User: My target is a bacterial WYL domain-containing protein, with this sequence: MNPAICQAIRERRILAFTYDGHPRIVEPHCYGLTRTGKEAIRCYQTGGSGVRPDATPWHLMTVSKMIGLQILEDSFSTSRPGYKRGDEHMTTIFEQL

The starting minibinder is: NNYPDDTELYVVFYLKSPTKKPIIAGSYQTLKEAKEAKKMLQELFPDYEIEEYLFETEEEFEKKLEELKSQ

Co-folded model of the target and the binder:
Amino acid sequence: MNPAICQAIRERRILAFTYDGHPRIVEPHCYGLTRTGKEAIRCYQTGGSGVRPDATPWHLMTVSKMIGLQILEDSFSTSRPGYKRGDEHMTTIFEQL
Amino acid sequence: NNYPDDTELYVVFYLKSPTKKPIIAGSYQTLKEAKEAKKMLQELFPDYEIEEYLFETEEEFEKKLEELKSQ
Repeated sequence: MNPAICQAIRERRILAFTYDGHPRIVEPHCYGLTRTGKEAIRCYQTGGSGVRPDATPWHLMTVSKMIGLQILEDSFSTSRPGYKRGDEHMTTIFEQL
Repeated sequence: NNYPDDTELYVVFYLKSPTKKPIIAGSYQTLKEAKEAKKMLQELFPDYEIEEYLFETEEEFEKKLEELKSQ
């Protein structure tokens, strides 16, 4: 469990990292453990690459696959449409919006 | 600064643009990881100039973040 990620969600900070070879700028919404015991972030991608024009910008991304994770001082104001608290894909939630 | 690549340090990236608001990023990471992060930030923000600051303590790191936010 990374406390800096929890704090970033509490403060609504933007995250930047590489994932599956793509640079990503995301709004983190929920941080927790999946059913397979992996740490994951439910996030909404606002920048970078790797999202097809016809695909959802919502991701469930495994923390261990994030390369170069940075917490930006930039913030976002509200959750994105479609966000629900108590993410069904997580068995434990460390922090959420 | 002559730290080995596997040294863990507090790293601040300050991204400056002549036309846009500066971006401040930070983390506790190895110098090797910071190199990868800088490359990723250059891809995300190609029109920004990136300054890098390294600190051994959380206190110095937090002080630098507050200094940059007040600019």

How does it sit on the target?

Reply: The structures and binding effects here are a prediction model's best guesses, not measurements. The binder's second strand pairs with a target strand, with backbone hydrogen bonds from binder I24 to target E73 and binder G26 to target I71. Binder I23 rests on target L72, while binder F13 and Q29 meet target Q70.

The binder's first helix covers a largely nonpolar patch: E36 lies against target I67, A37 against G68 and Q70, and M40 against A16, F17 and P23. Binder L44 touches target P23 and I25, and F45, in the following loop, also touches I25. From the second helix, binder K69 forms a salt bridge with target E73, though it sits near the target's like-charged R13.

User: What does G26H/Q29A do?

Reply: This variant is expected to help, and it becomes the template for further changes. Binder H26 keeps the backbone pairing with target I71, packs against I71 and E73, and adds hydrogen bonds to E73 and, through a backbone group, Q70. Binder A29 gives up its hydrogen bond to target Q70, but binder S27 now makes one, and binder L65 reaches target E73. Histidine plausibly uses space that glycine leaves empty, though the two changes are not separated.

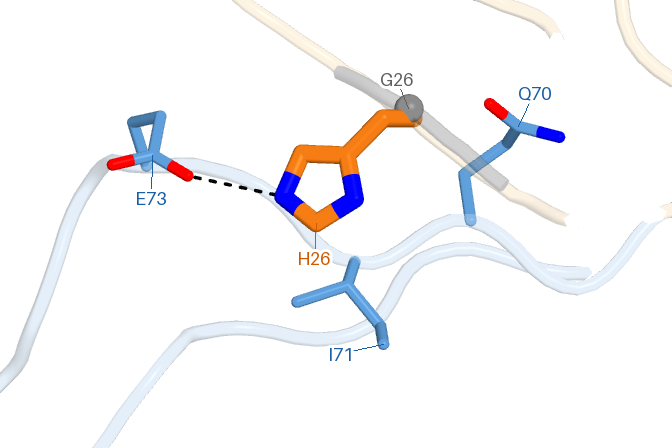
G26H beside target Q70, I71 and E73, with the old side chain gray, the new one orange and the target's residues blue. Dashes in these pictures mark polar contacts in a single prediction; the text goes by what most predictions agree on, which may be fewer bonds.

User: What about E33L/M40V?

Reply: It is expected to hurt badly. Binder E33 only grazes target G68, and leucine makes no lasting contact. Binder V40 retains target F17 but loses A16 and P23, and binder H26 loses its bond to target Q70. Short, branched valine probably cannot span the patch that methionine covers.

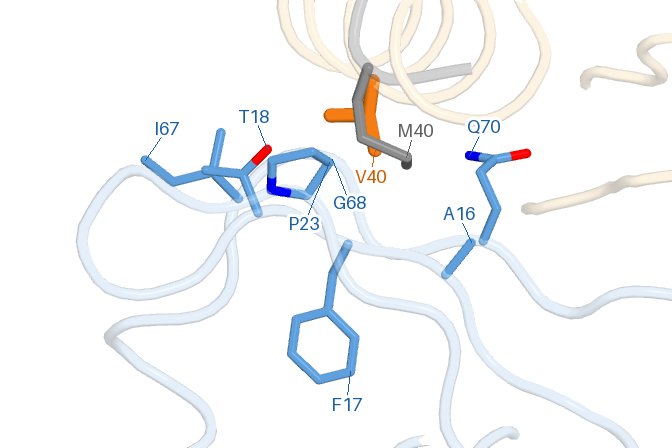
M40V with target A16, F17 and P23.

User: And F13D/A37H?

Reply: The pair is expected to hurt a great deal. Binder D13, on the first strand, hardly reaches target Q70. Binder H37 still meets target G68 and Q70, and L41 gains Q70, but binder S27, E36 and M40 lose target Q70, I67 and P23 respectively. A ring in place of alanine may wedge the helix out of position.

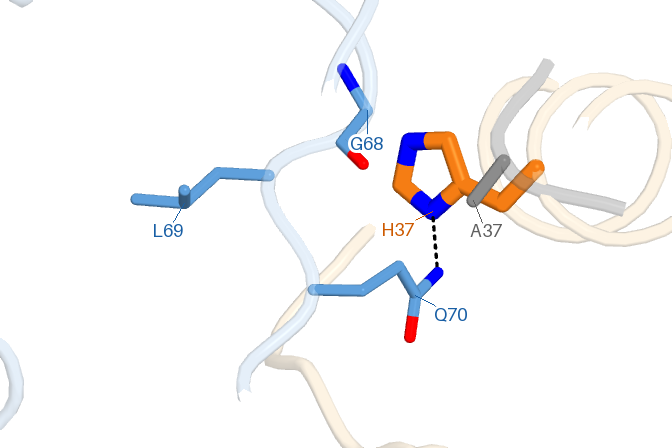
A37H with target G68, L69 and Q70.

User: How does A25M/E36N fare?

Reply: It is expected to hurt, and the binder docks differently. In the template, binder A25 tucks against target Q70; methionine instead meets target A16, P23, R24 and I25. Binder N36 leaves target I67 and just brushes G48. The original arrangement may lack room for a long side chain at 25.

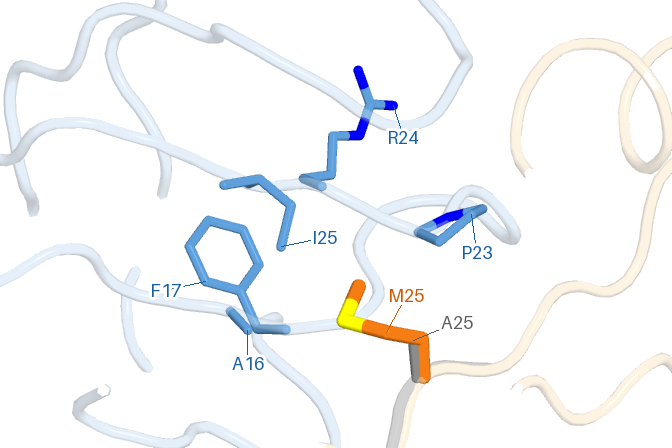
A25M near target A16, P23, R24 and I25, with the old binder overlaid on the new pose.

User: What happens with F13N/M40W?

Reply: These changes are expected to hurt. Binder N13 keeps little of phenylalanine's contact with target Q70. Binder W40 holds target A16 and F17 but trades P23 for G68 and Q70. Although binder L41 gains target Q70, binder H26 loses its bond there, E36 loses target I67 and A37 loses G68. Tryptophan seems to fit only at its neighbors' expense.

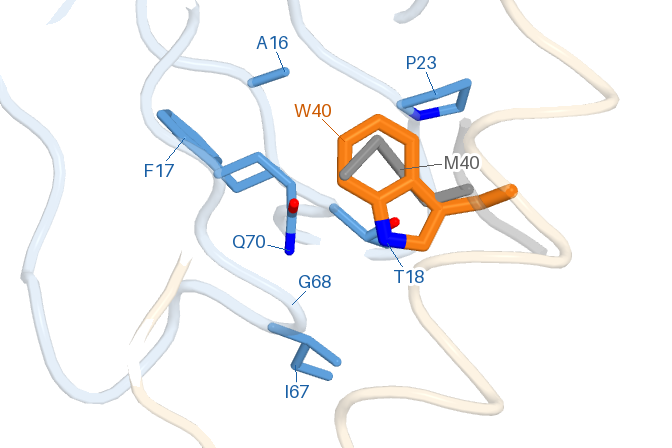
M40W with target A16, F17, P23, G68 and Q70.

User: What of E36M/E43D?

Reply: This one is expected to help and is the new template. Binder M36 lies on target I67 as glutamate does, and binder D43, like E43, only skims target P23. The contacts alone don't explain the gain, though an uncharged methionine may suit isoleucine's nonpolar surface better.

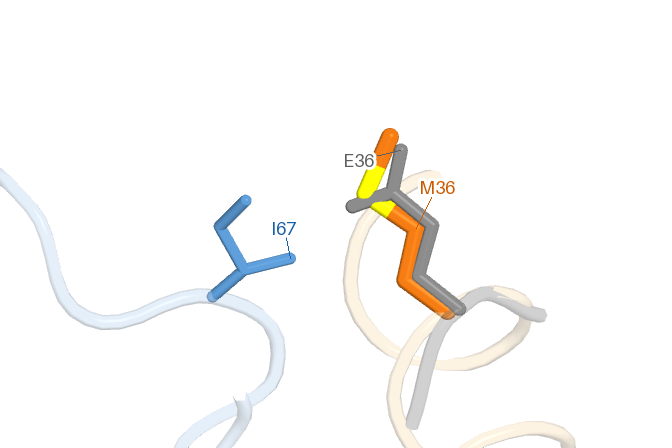
E36M with target I67.

User: How about D43F/K69N?

Reply: It is expected to hurt severely, and the model finds no reliable way to dock it. Asparagine at binder 69 lacks the charge for lysine's salt bridge to target E73, while binder F43 puts a large ring at the interface's edge, near target P23. Either could be responsible.

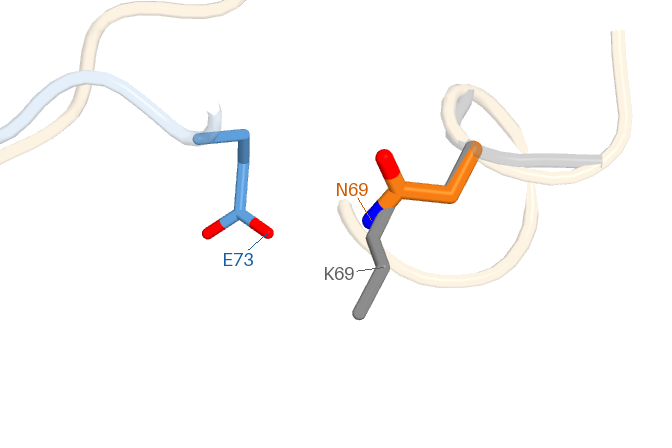
K69N with target E73, overlaid on the template's pose.

User: And I24V/M40F?

Reply: Together they are expected to hurt badly, leaving the placement uncertain. Valine could keep binder I24's backbone bond to target E73, but offers less to pack against it. At binder 40, a rigid ring may follow target A16, F17 and P23 less well than flexible methionine.

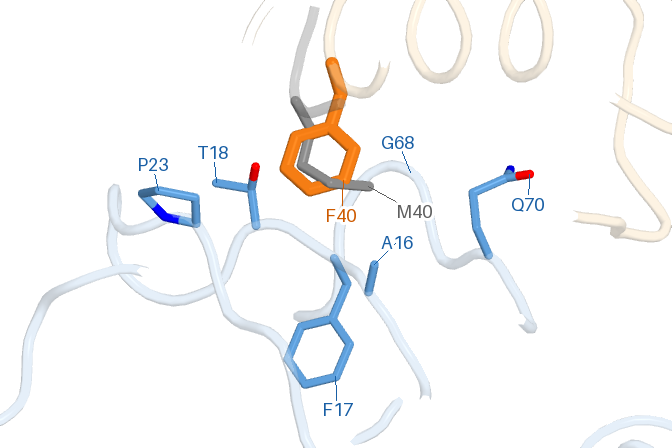
M40F with target A16, F17 and P23.

User: What does I23P/M40K do?

Reply: It is expected to hurt greatly, with no trustworthy pose. Proline replaces the binder isoleucine that rests on target L72, and may distort the pairing strand. Lysine at binder 40 brings a charge to the nonpolar patch under methionine, where it would probably be costly to bury.

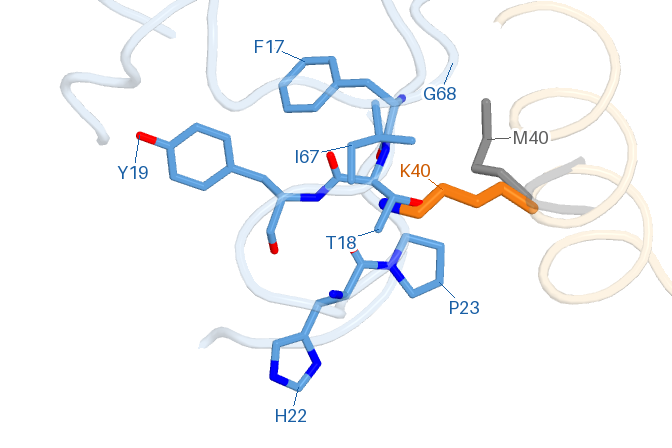
M40K near target F17 and P23, overlaid on the template's pose.

User: What about L44R/K69Y?

Reply: The variant is expected to hurt heavily, and its docking is unresolved. Arginine puts a charge where binder L44 covers target P23 and I25, and tyrosine at binder 69 cannot form the salt bridge to target E73. Both look like chemical mismatches.

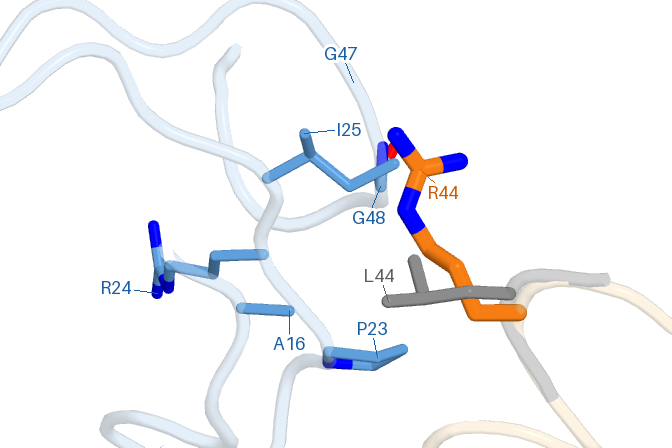
L44R near target P23, R24 and I25, overlaid on the template's pose.

User: How does I24L/A25D fare?

Reply: It is expected to hurt a lot, and no convincing complex emerges. Leucine reshapes the binder side chain lying on target E73 and generally favors strands less than isoleucine. Aspartate adds bulk and charge where binder A25 meets target Q70, probably a tight space.

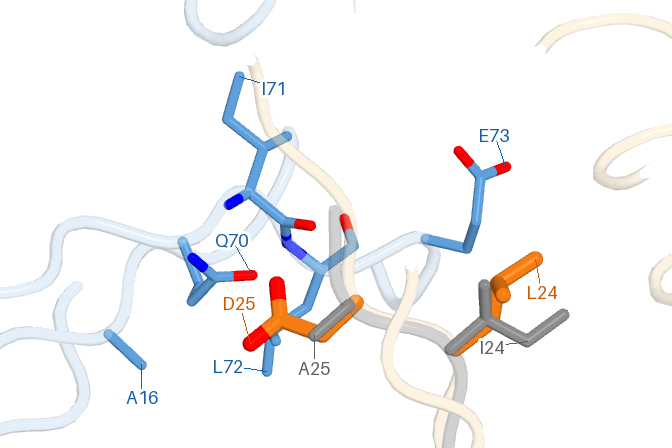
A25D and I24L along target Q70 to E73, overlaid on the template's pose.

User: And F13M/F45G?

Reply: This pair is expected to hurt substantially. Binder F13 packs against target Q70 and binder F45 against target I25, but neither replacement holds a contact. Binder H26 also loses its bond to target Q70. The two rings may brace the interface, and glycine could loosen the loop as well.

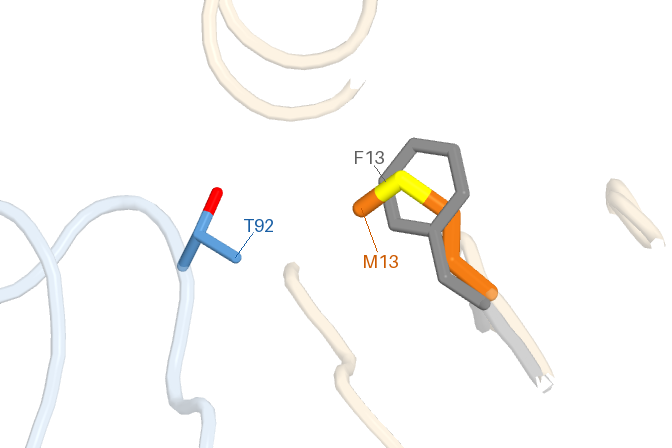
F13M with target T92, the old binder overlaid on the new pose.

User: What happens with H26K/L44F?

Reply: It is expected to hurt sharply, and the model cannot place the binder with confidence. Lysine could in principle pair with target E73, but may not reproduce binder H26's packing on I71 and E73. At binder 44, phenylalanine is nonpolar like leucine, yet perhaps the wrong shape for target P23 and I25.

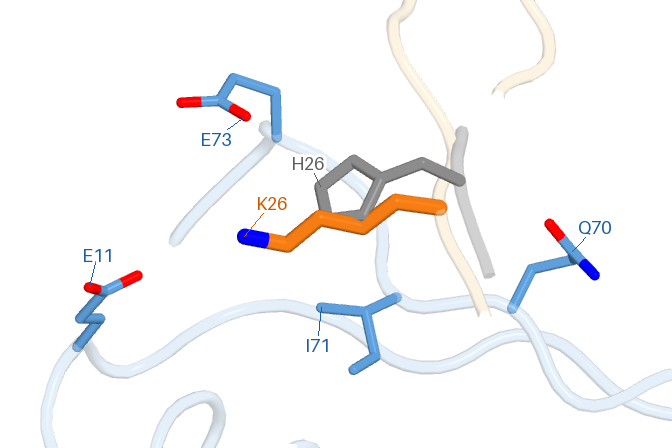
H26K with target E11, Q70, I71 and E73.

User: What of A25E/A37R?

Reply: These changes are expected to hurt severely, with no dependable pose. Both binder alanines lie against target Q70, and A37 also meets G68. Long, charged side chains there would likely hold the surfaces apart.

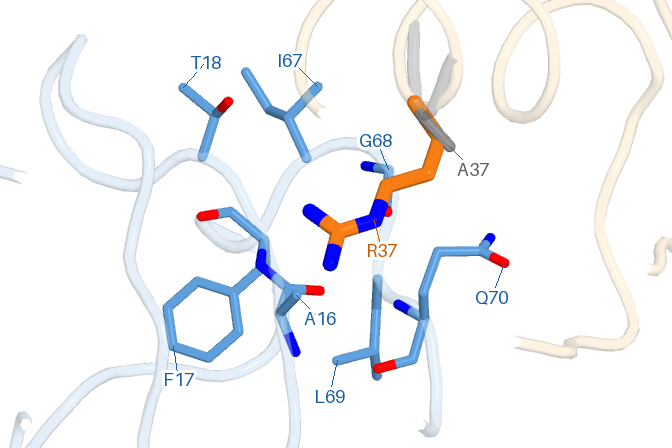
A37R near target G68, L69 and Q70, overlaid on the template's pose.

User: How about S27A/F45G?

Reply: It is expected to hurt badly, and the binding mode is unclear. Alanine lacks the hydroxyl that binder S27 can offer target Q70, and glycine removes the binder ring covering target I25. F45G now appears in two poor variants, which casts suspicion on it without isolating it.

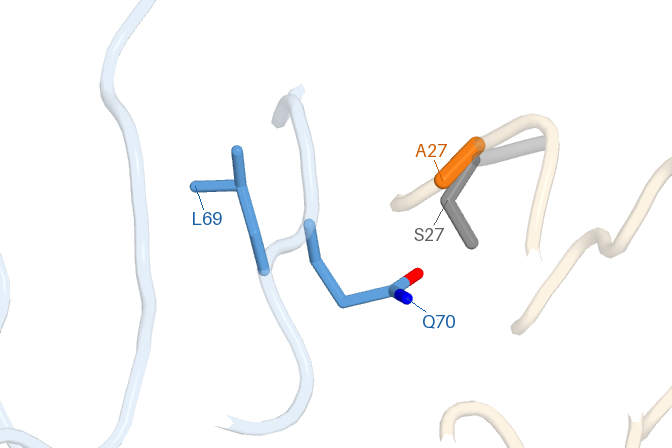
S27A with target L69 and Q70, overlaid on the template's pose.

User: What does L31N/D43E do?

Reply: It is expected to help, so it becomes the template. Binder 31, in the first helix, has no lasting target contact as either residue, and the restored E43 still only skims target P23. Elsewhere, binder E33 now packs against target G68 and hydrogen-bonds to its backbone, and binder A25 gains target L72. Binder H26 loses its Q70 bond and its packing on E73. The benefit may be indirect, through a subtle settling of the helix.

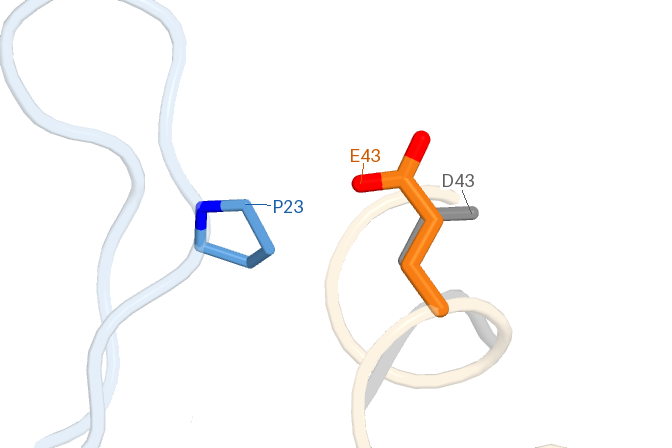
D43E with target P23.

User: And A25Q/E43N?

Reply: The variant is expected to hurt greatly, and no credible pose is found. Binder A25 nestles against target Q70 and L72, where even uncharged glutamine may be too large, as every other replacement there also suggests. Binder N43 removes a charge at a position that scarcely reaches target P23.

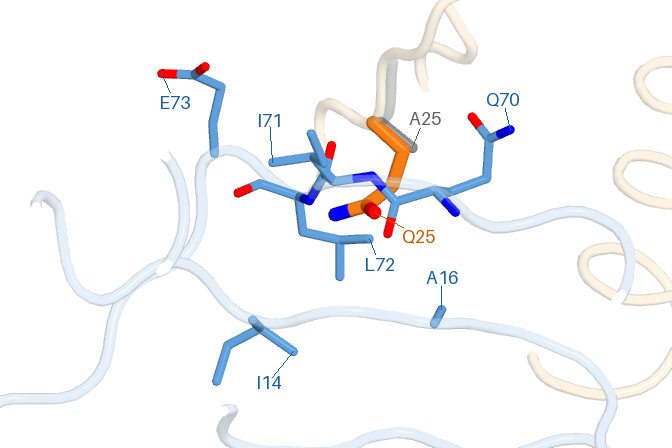
A25Q near target Q70, I71 and L72, overlaid on the template's pose.

User: Which design comes out best?

Reply: The template carrying G26H/Q29A/L31N/E36M, with position 43 back at glutamate. It is predicted to bind far better than the start, and its interface is modelled with confidence.

Its sequence is: NNYPDDTELYVVFYLKSPTKKPIIAHSYATNKEAKMAKKMLQELFPDYEIEEYLFETEEEFEKKLEELKSQ

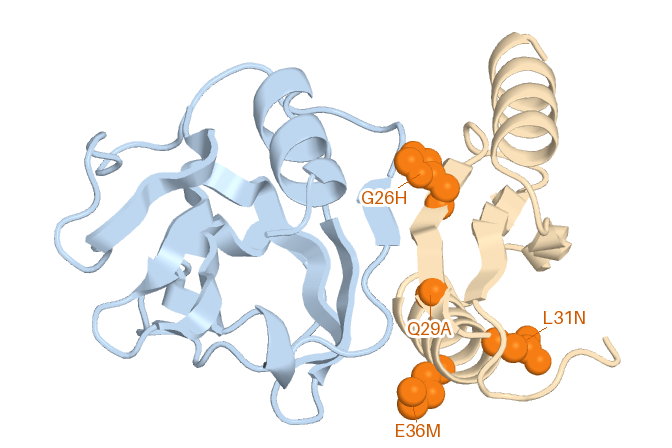
The final complex, with the target pale blue, the binder pale orange and side chains that differ from the start as orange spheres.

User: What does this target want from a binder?

Reply: The predictions favor a strand paired along target Q70 to E73 and a helix covering the neighboring nonpolar patch. Changes come in pairs, so individual preferences are inferences.

On the binder's strand, they favor isoleucines at 23 and 24 against target L72 and E73, a small alanine at 25, histidine at 26 bonding to target I71 and E73, and serine at 27 bonding to Q70. Binder F13 adds a ring against target Q70, and binder K69 a positive charge for target E73.

On the binder's helix, they favor methionine at 36 on target I67, alanine at 37 against G68 and Q70, and flexible methionine at 40 across A16, F17 and P23. Binder L44 and F45 cover target I25, and binder E33 bonds to the target's G68 backbone. At peripheral binder 43, either acidic residue appears acceptable.

They disfavor enlarging binder 25 or 37, putting a short, aromatic or charged residue at 40, placing charge at 44 or proline in the pairing strand, and giving up the rings at 13 and 45 or the salt bridge from 69.